Shaping a minibinder against a bacterial DUF2384 protein

A tryptophan sits in the binding site of this target, a bacterial DUF2384 domain-containing protein, on a helix it shares with an isoleucine and a methionine. The loops on either side offer a mix of polar and nonpolar groups.

Target sequence: MLMTMRAPATRYEVGEWPDLRQDATRIRLTPAAVTAMHRLAGEWKLTAEQMQDLLGGVSASTWHAWRNRPPRDLGVDRLTRASLLLGIHTALQAIHSPEIARMWIQLPNSNPIFGGRTPLEAMREGGIPAMVEVRALLDGRRGGL

Starting minibinder, 67 residues: MEKEFNYINEEELLSLLDIKDKEELRKRIEEIAGNIKEKIRLAEFLHKEFKDDPKGREVLKVVLAQI

Modelled complex:
């Protein structure tokens, strides 16, 4: 059946405008989303616990098992988180070299949305709303702020 | 044009590297790189040229905190 046909890219395919209420859509997107999240954790040098928090909670053993056996349906919440994180990654790559992007996400930041926390900690604590704010911030910078 | 910071004054850069007070450093960075695009360019320059220099790494962190 339909798989991720374009390319085995590290990015989530945000241009397809997925309706995550549809079981078929979630099932189709889940393997690529899981792969992308493992790649993102490596690129951002995240601990397992950090990525588990970003995904809304998952045991370490489950997270590691997903490398070879993704779930059939990752669920609306986790797919939404994955989509936001991939959008943030894409925006950072448009602005910064990979090393700077890693540093930025893990350094205390004076922007009011972070309140002195690191962007990573803000997203771990605030979940989807925080990820939306980070994505909006970075998208504004791509647009020539 | 080849690079955004190819004209940076060495004395300006050295002055940043010797500033110990982070508040003063932040203010001086704002004078040199007053908008977000300039701060991004400064961060990439520091990373490229001074990533193995402890003083350069400290300045880079202060710039990134402002981005």
């Amino acid at each position: 059946m339909l798989m991720t046909m374009r390319a085995p890219a590290t990015r989530y395919e945000v241009g397809e405008w997925p309706d995550l209420r549809q079981d078929a859509t979630r099932i189709r997107l889940t393997p690529a989303a899981v792969t992308a999240m493992h790649r993102l954790a490596g690129e951002w040098k995240l601990t397992a616990e950090q990525m588990q928090d970003l995904l809304g909670g998952v045991s370490a053993s489950t997270w590691h098992a997903w490398r070879n056996r993704p779930p059939r349906d990752l669920g609306v919440d986790r797919l939404t988180r994955a989509s936001l994180l991939l959008g943030i990654h894409t925006a950072l790559q448009a602005i910064h070299s990979p090393e700077i992007a890693r540093m930025w996400i893990q350094l205390p930041n004076s922007n009011p949305i972070f309140g002195g926390r690191t962007p990573l900690e803000a997203m771990r604590e605030g979940g989807i709303p925080a990820m939306v704010e980070v994505r909006a911030l970075l998208d504004g910078r791509r647009g020539g702020l | 044009m080849e690079k955004e910071f190819n004209y940076i004054n060495e004395e300006e850069l050295l002055s940043l590297l010797d500033i110990k007070d982070k508040e003063e450093l932040r203010k001086r960075i704002e004078e040199i790189a007053g908008n977000i695009k300039e701060k991004i360019r400064l961060a990439e320059f520091l990373h490229k040229e001074f990533k193995d220099d402890p003083k350069g790494r400290e300045v880079l962190k202060v710039v990134l905190a402002q981005i």

All structures here are computed models, and the binding outcomes are predictions drawn from them, not measurements.

The binder meets the site with its third helix (including I36, K37, I40, E44 and H47), its fourth helix (including L60, K61, L64 and A65) and its last residue, I67. Each variant is built from and compared with the reference, meaning the best design so far. Target residues are always identified as such; all others belong to the binder.

1. L64F and Q66N change the fourth helix, where L64 rests on target I100, M103 and L107, and Q66 grazes target S110. What is the predicted binding outcome? A large reduction. No reliable bound arrangement emerges. The rigid phenyl ring may fit the nonpolar patch poorly, though the mutations are not tested separately.

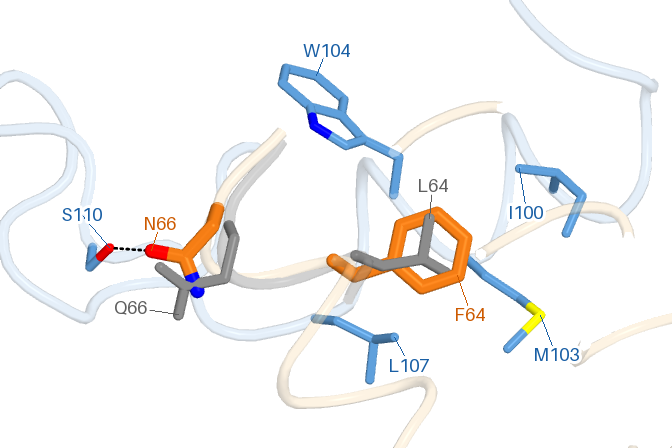
L64F and Q66N near target I100, M103, W104, L107 and S110, with old side chains gray, new ones orange and target residues blue. In every panel, a dashed line is a polar contact in that particular model; the text counts only contacts that most of the models share.

2. A65S adds a hydroxyl to a fourth-helix residue whose backbone hydrogen-bonds to target S110. The computed verdict? Beneficial, and A65S enters the reference. S65 keeps the same backbone bonding, while L60 stops packing against target I100 and I67 against target W104. These contacts do not explain the gain; serine may simply suit the polar edge of the site.

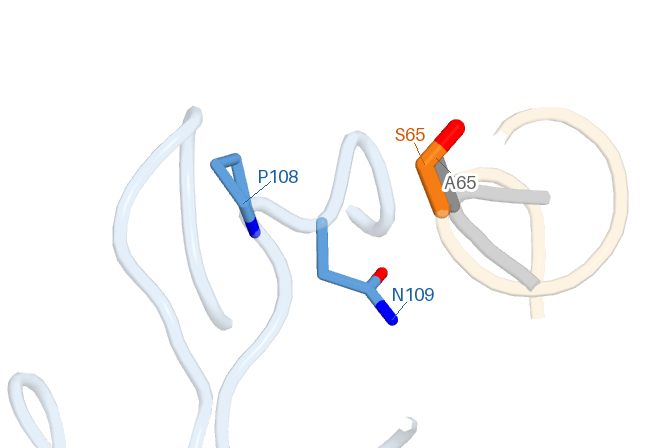
A65S beside target P108 and N109.

3. E44M replaces a third-helix glutamate that hydrogen-bonds to the backbone and side chain of target S97 and leans on target I100. Is this a predicted improvement? No, a large regression. The binder has no dependable placement. Methionine has comparable reach but lacks the carboxylate, so the likely cause is the loss of a polar anchor.

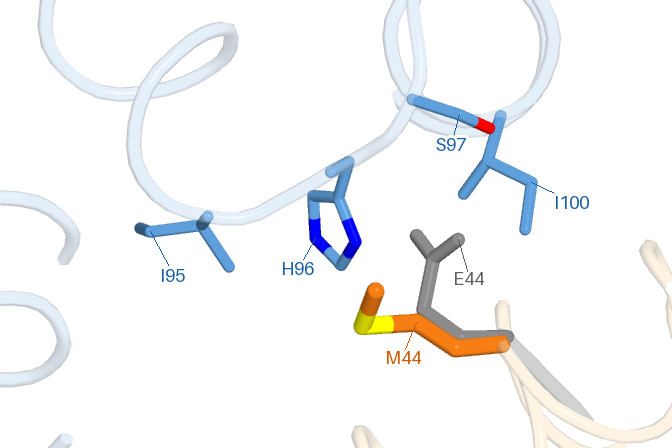
E44M laid onto the reference pose, with target I95, H96, S97 and I100.

4. L64V shortens the side chain lying on target I100, M103 and L107, and S65K puts a long, charged one where the backbone bonds to target S110. Is modelled binding stronger or weaker? Much weaker. No convincing complex forms in the model. Valine may underfill the patch, or lysine may crowd the neighboring target loop.

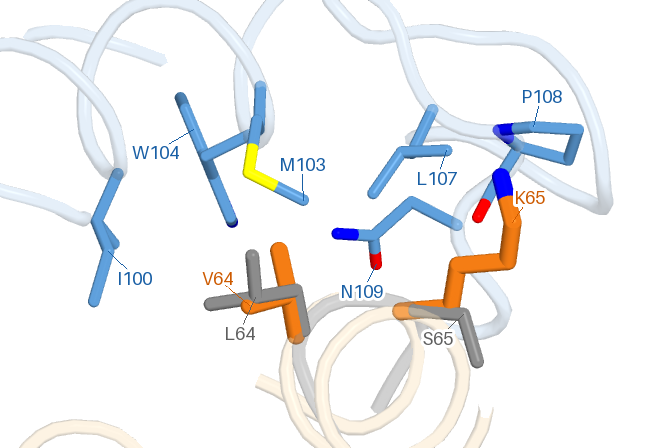
L64V and S65K laid onto the reference pose, with target I100, M103, W104, L107, P108 and N109.

5. L60V trims a fourth-helix contact with target M103, and I67W enlarges the last residue, whose backbone hydrogen-bonds to target W104 and R141. Is the binder predicted to be less effective? Yes, far less. Its position becomes uncertain. Tryptophan could be too bulky for the chain's end, or valine too short to reach the target.

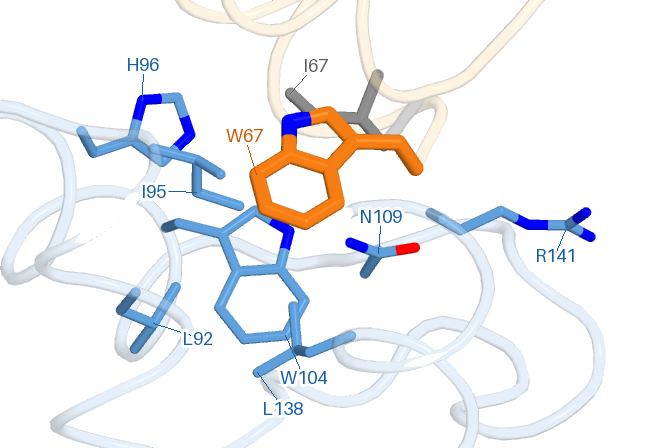
I67W among target I95, H96, W104 and R141.

6. K61L removes the charge from a fourth-helix residue lying against target L107. Does it cost any predicted binding? Yes, a great deal. The model cannot place the binder with confidence. Lysine may work here because its flexible stem makes the nonpolar contact while its charged tip stays in water, a combination leucine cannot offer.

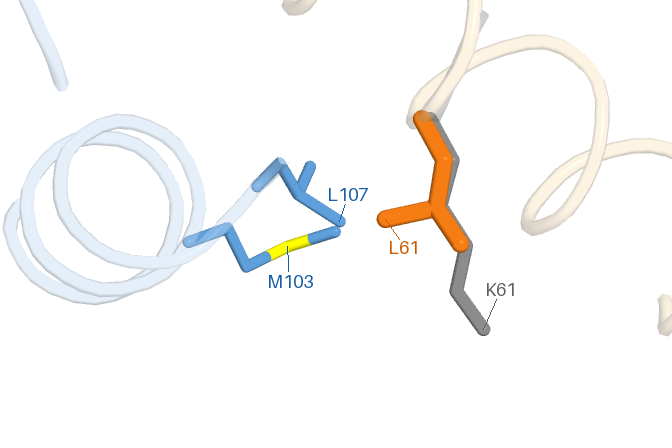
K61L laid onto the reference pose, with target M103 and L107.

7. Q66L puts a nonpolar side chain where glutamine only brushes target S110. What happens to computed binding? No meaningful shift, so the reference keeps Q66. Leucine is just as peripheral, which probably explains why it is tolerated. Elsewhere, L60 gains contact with target I100, and I67 with target H96 and W104, without evident benefit.

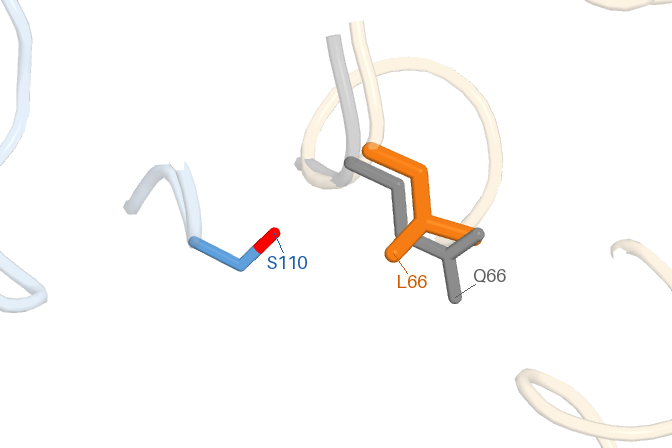
Q66L beside target S110.

8. L64I and Q66M come together. L64 covers target I100, M103 and L107 and bonds through its backbone to target N109, while Q66 skims target S110. The predicted verdict? Beneficial, and both join the reference. I64 loses that backbone bond but keeps the packing and extends it to target W104; M66 remains marginal. I67 also settles against target H96 and W104, and E44 against target S97. Isoleucine's branching may fit the patch better, but neither mutation can take the credit alone.

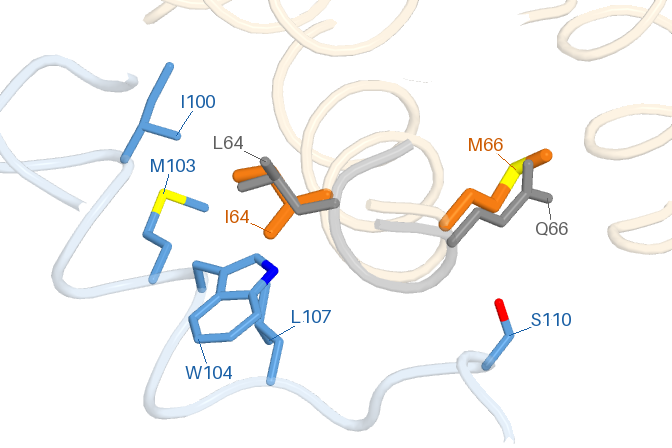
L64I and Q66M with target I100, M103, W104, L107 and S110.

9. K37E reverses a third-helix charge beside target L145, and H47L replaces a ring resting on target E99 and I100. Does the variant improve modelled binding? No, it is about the same, and neither mutation is kept. E37 has no stable target contact, while L47 keeps histidine's partners. Both changes may be mild, or their effects may cancel.

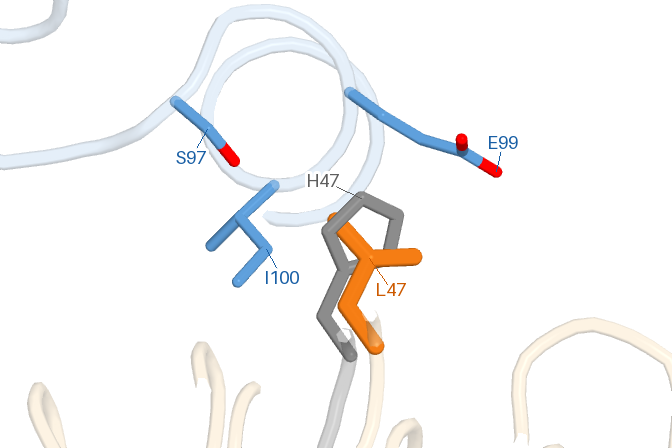
H47L near target S97, E99 and I100.

10. L60P and M66P alter the fourth helix, where L60 touches target M103 and M66 just reaches target S110. Stronger or weaker, by prediction? Far weaker. No trustworthy binding geometry results. Proline lacks the backbone amide hydrogen that a helix uses for bonding, so these mutations plausibly distort the segment carrying K61, I64 and S65.

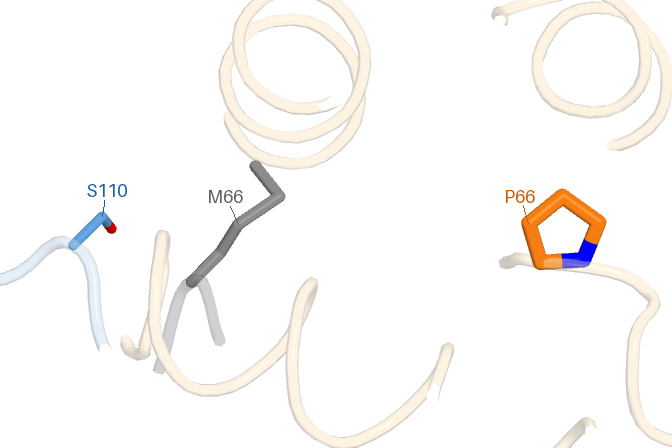
M66P laid onto the reference pose, beside target S110.

11. A43Y enlarges a third-helix residue that scarcely meets target I100, and K61A cuts back the side chain on target L107. Does the pair make the binder less effective in the model? Yes, much less. The complex is left unresolved. Tyrosine may crowd the interface, alanine may give up useful packing, or both.

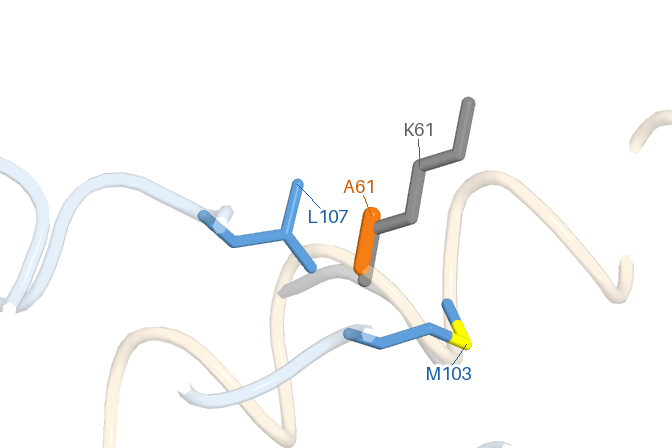
K61A laid onto the reference pose, with target M103 and L107.

12. I40M swaps a branched third-helix side chain, seated on target I95 and H96, for an unbranched one. Is there a predicted cost? Yes, binding declines. M40 still touches target H96 but no longer target I95. Isoleucine's compact branch probably spans these neighbors better than a flexible methionine does.

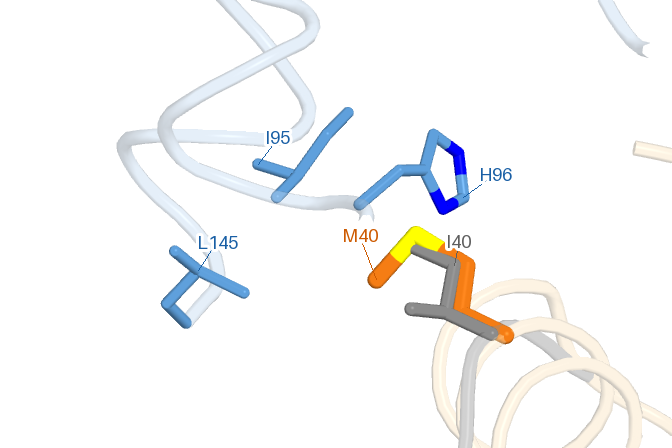
I40M with target I95, H96 and L145.

13. I64G removes the side chain that sits on target I100, M103, W104 and L107. What is the expected outcome for binding? A large reduction. The binder finds no well-defined seat. Glycine presumably leaves the center of the nonpolar patch uncovered, and its flexibility may also loosen the helix.

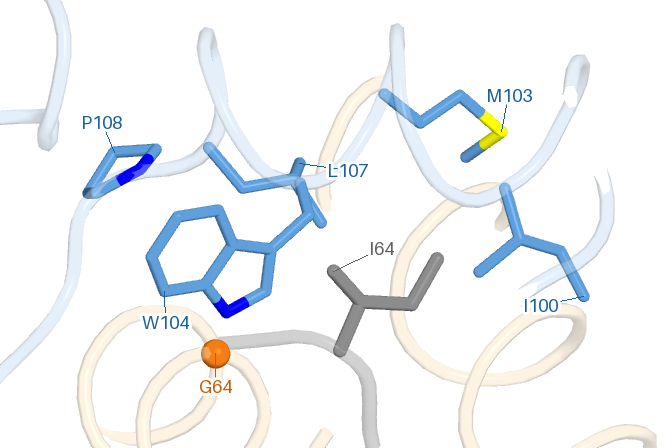
I64G facing target I100, M103, W104, L107 and P108.

14. A43L and M66R change residues with only glancing contacts, to target I100 and S110 respectively. The modelled verdict? Strongly detrimental. L43 and L60 now pack against target I100, K61 reaches target M103, and H47 hydrogen-bonds to target E99. However, E44 loses its hydrogen bonds and packing with target S97. The added contacts seem unable to replace that anchor. Bulk next to E44 may be what displaces it, though M66R could contribute.

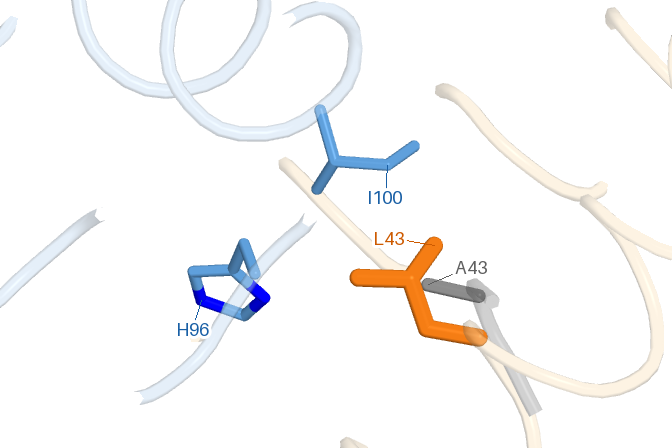
A43L near target H96 and I100.

15. K37H and A43W put rings on the third helix, where K37 lies against target L145 and A43 grazes target I100. Is the variant an improvement, as computed? No, a severe regression. No reliable complex is found. Crowding at position 43 would fit the tyrosine and leucine variants too, but each of these enlargements comes with a second mutation.

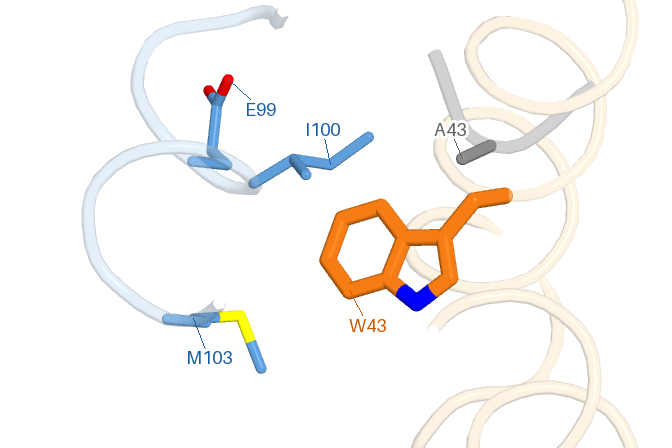
A43W with target E99, I100 and M103.

16. K37S shortens the side chain on target L145. I67Y replaces the terminal residue, which nestles against target H96 and W104 and bonds through its backbone to target R141. Is predicted binding stronger or weaker? Much weaker. S37 only brushes target G144 and L145. Y67 keeps isoleucine's contacts and adds packing against target R141, and both Y67 and E44 gain hydrogen bonds to target H96. The contacts do not readily explain so large a loss.

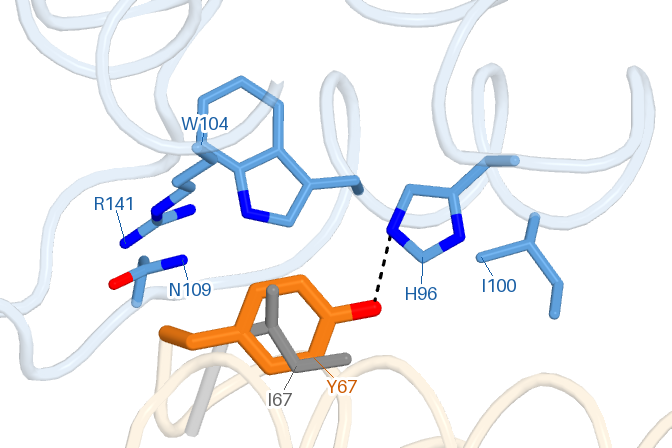
I67Y among target H96, I100, W104, N109 and R141.

17. I8P changes a loop residue with no lasting target contact, and H47L replaces the histidine on target E99 and I100. Is the binder expected to be less effective? No, more effective, and both mutations pass into the reference. P8 stays off the interface and L47 keeps the same partners. Leucine may suit target I100 better, or proline may stiffen its loop. H47L brings no gain when paired with K37E, so the source of the benefit remains open.

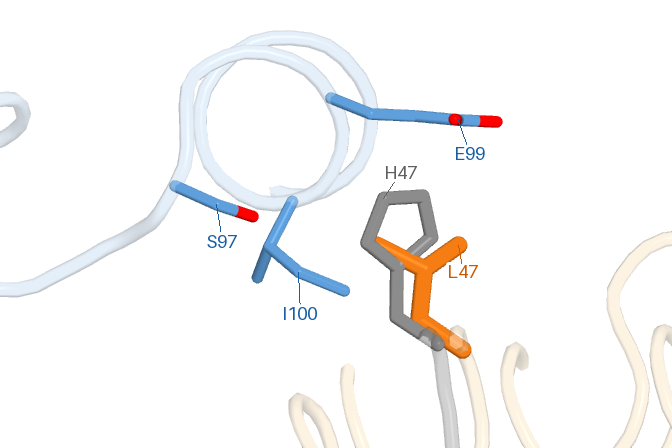
H47L beside target S97, E99 and I100.

18. K61L, now made in the updated reference, again replaces the lysine on target L107. Does it cost anything in modelled binding? Yes, the loss is large. L61 still touches target L107, so the contacts offer no explanation. The same outcome in two backgrounds suggests that lysine's charge or reach matters.

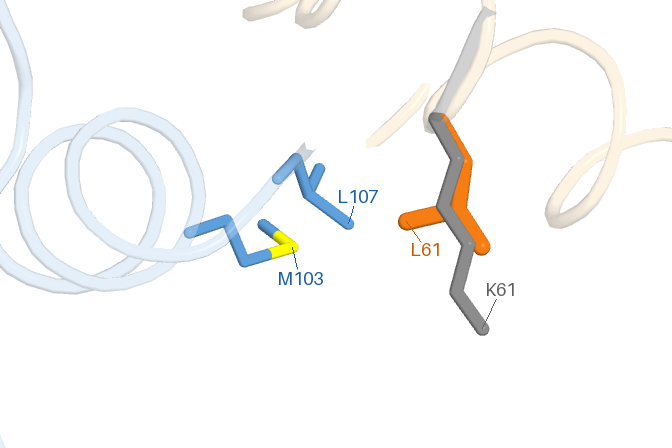
K61L with target M103 and L107.

19. K61V puts a short, branched side chain in place of that lysine against target L107. What is the predicted outcome? A reduction. V61 preserves the contact, as leucine does, which again suggests that nonpolar contact alone does not replace what lysine provides.

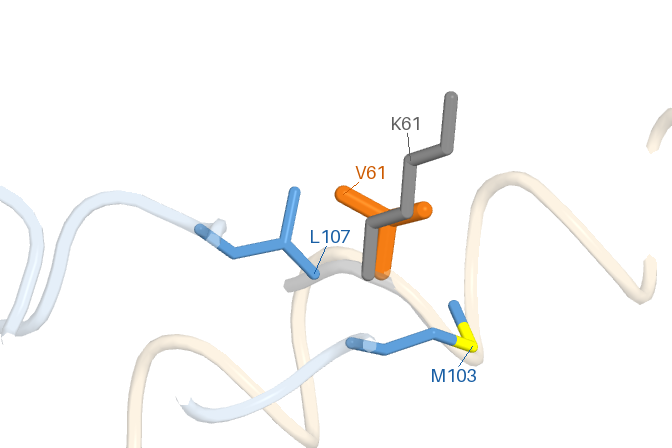
K61V with target M103 and L107.

The best design overall carries I8P, H47L, L64I, A65S and Q66M. It is predicted to bind far better than the starting design, and its interface is modelled with confidence.

Final sequence: MEKEFNYPNEEELLSLLDIKDKEELRKRIEEIAGNIKEKIRLAEFLLKEFKDDPKGREVLKVVISMI

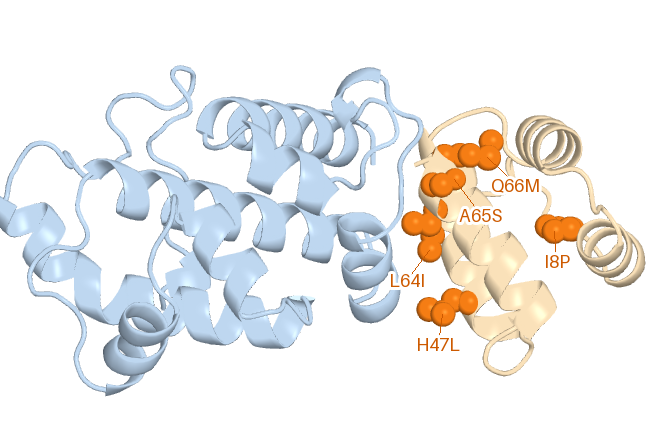
The whole final complex, with the target pale blue, the binder pale orange and side chains that differ from the start as orange spheres.

The predictions favor a closely fitted nonpolar center with polar anchors on either side. At the center, I64 covers target I100, M103, W104 and L107, supported by the medium-sized aliphatic side chains of L47, L60 and I67. One anchor is the carboxylate of E44, bonded to target S97. The other is the backbone at position 65, bonded to target S110, where serine is preferred to alanine.

Around these, the models favor isoleucine at 40 against target I95 and H96, and lysine at 61 against target L107. In the final complex, R57 also forms a salt bridge with target E99, I36 rests on target R141, and K37 on target L145, though none is tested alone. Position 66 accepts glutamine, leucine or methionine.

The predictions argue against removing the carboxylate at 44, stripping the side chain from 64 or making 61 purely nonpolar. With less certainty, since the evidence comes from paired mutations, they also discourage phenylalanine or valine at 64, bulk at 43, aromatic rings at 67 and proline in the fourth helix.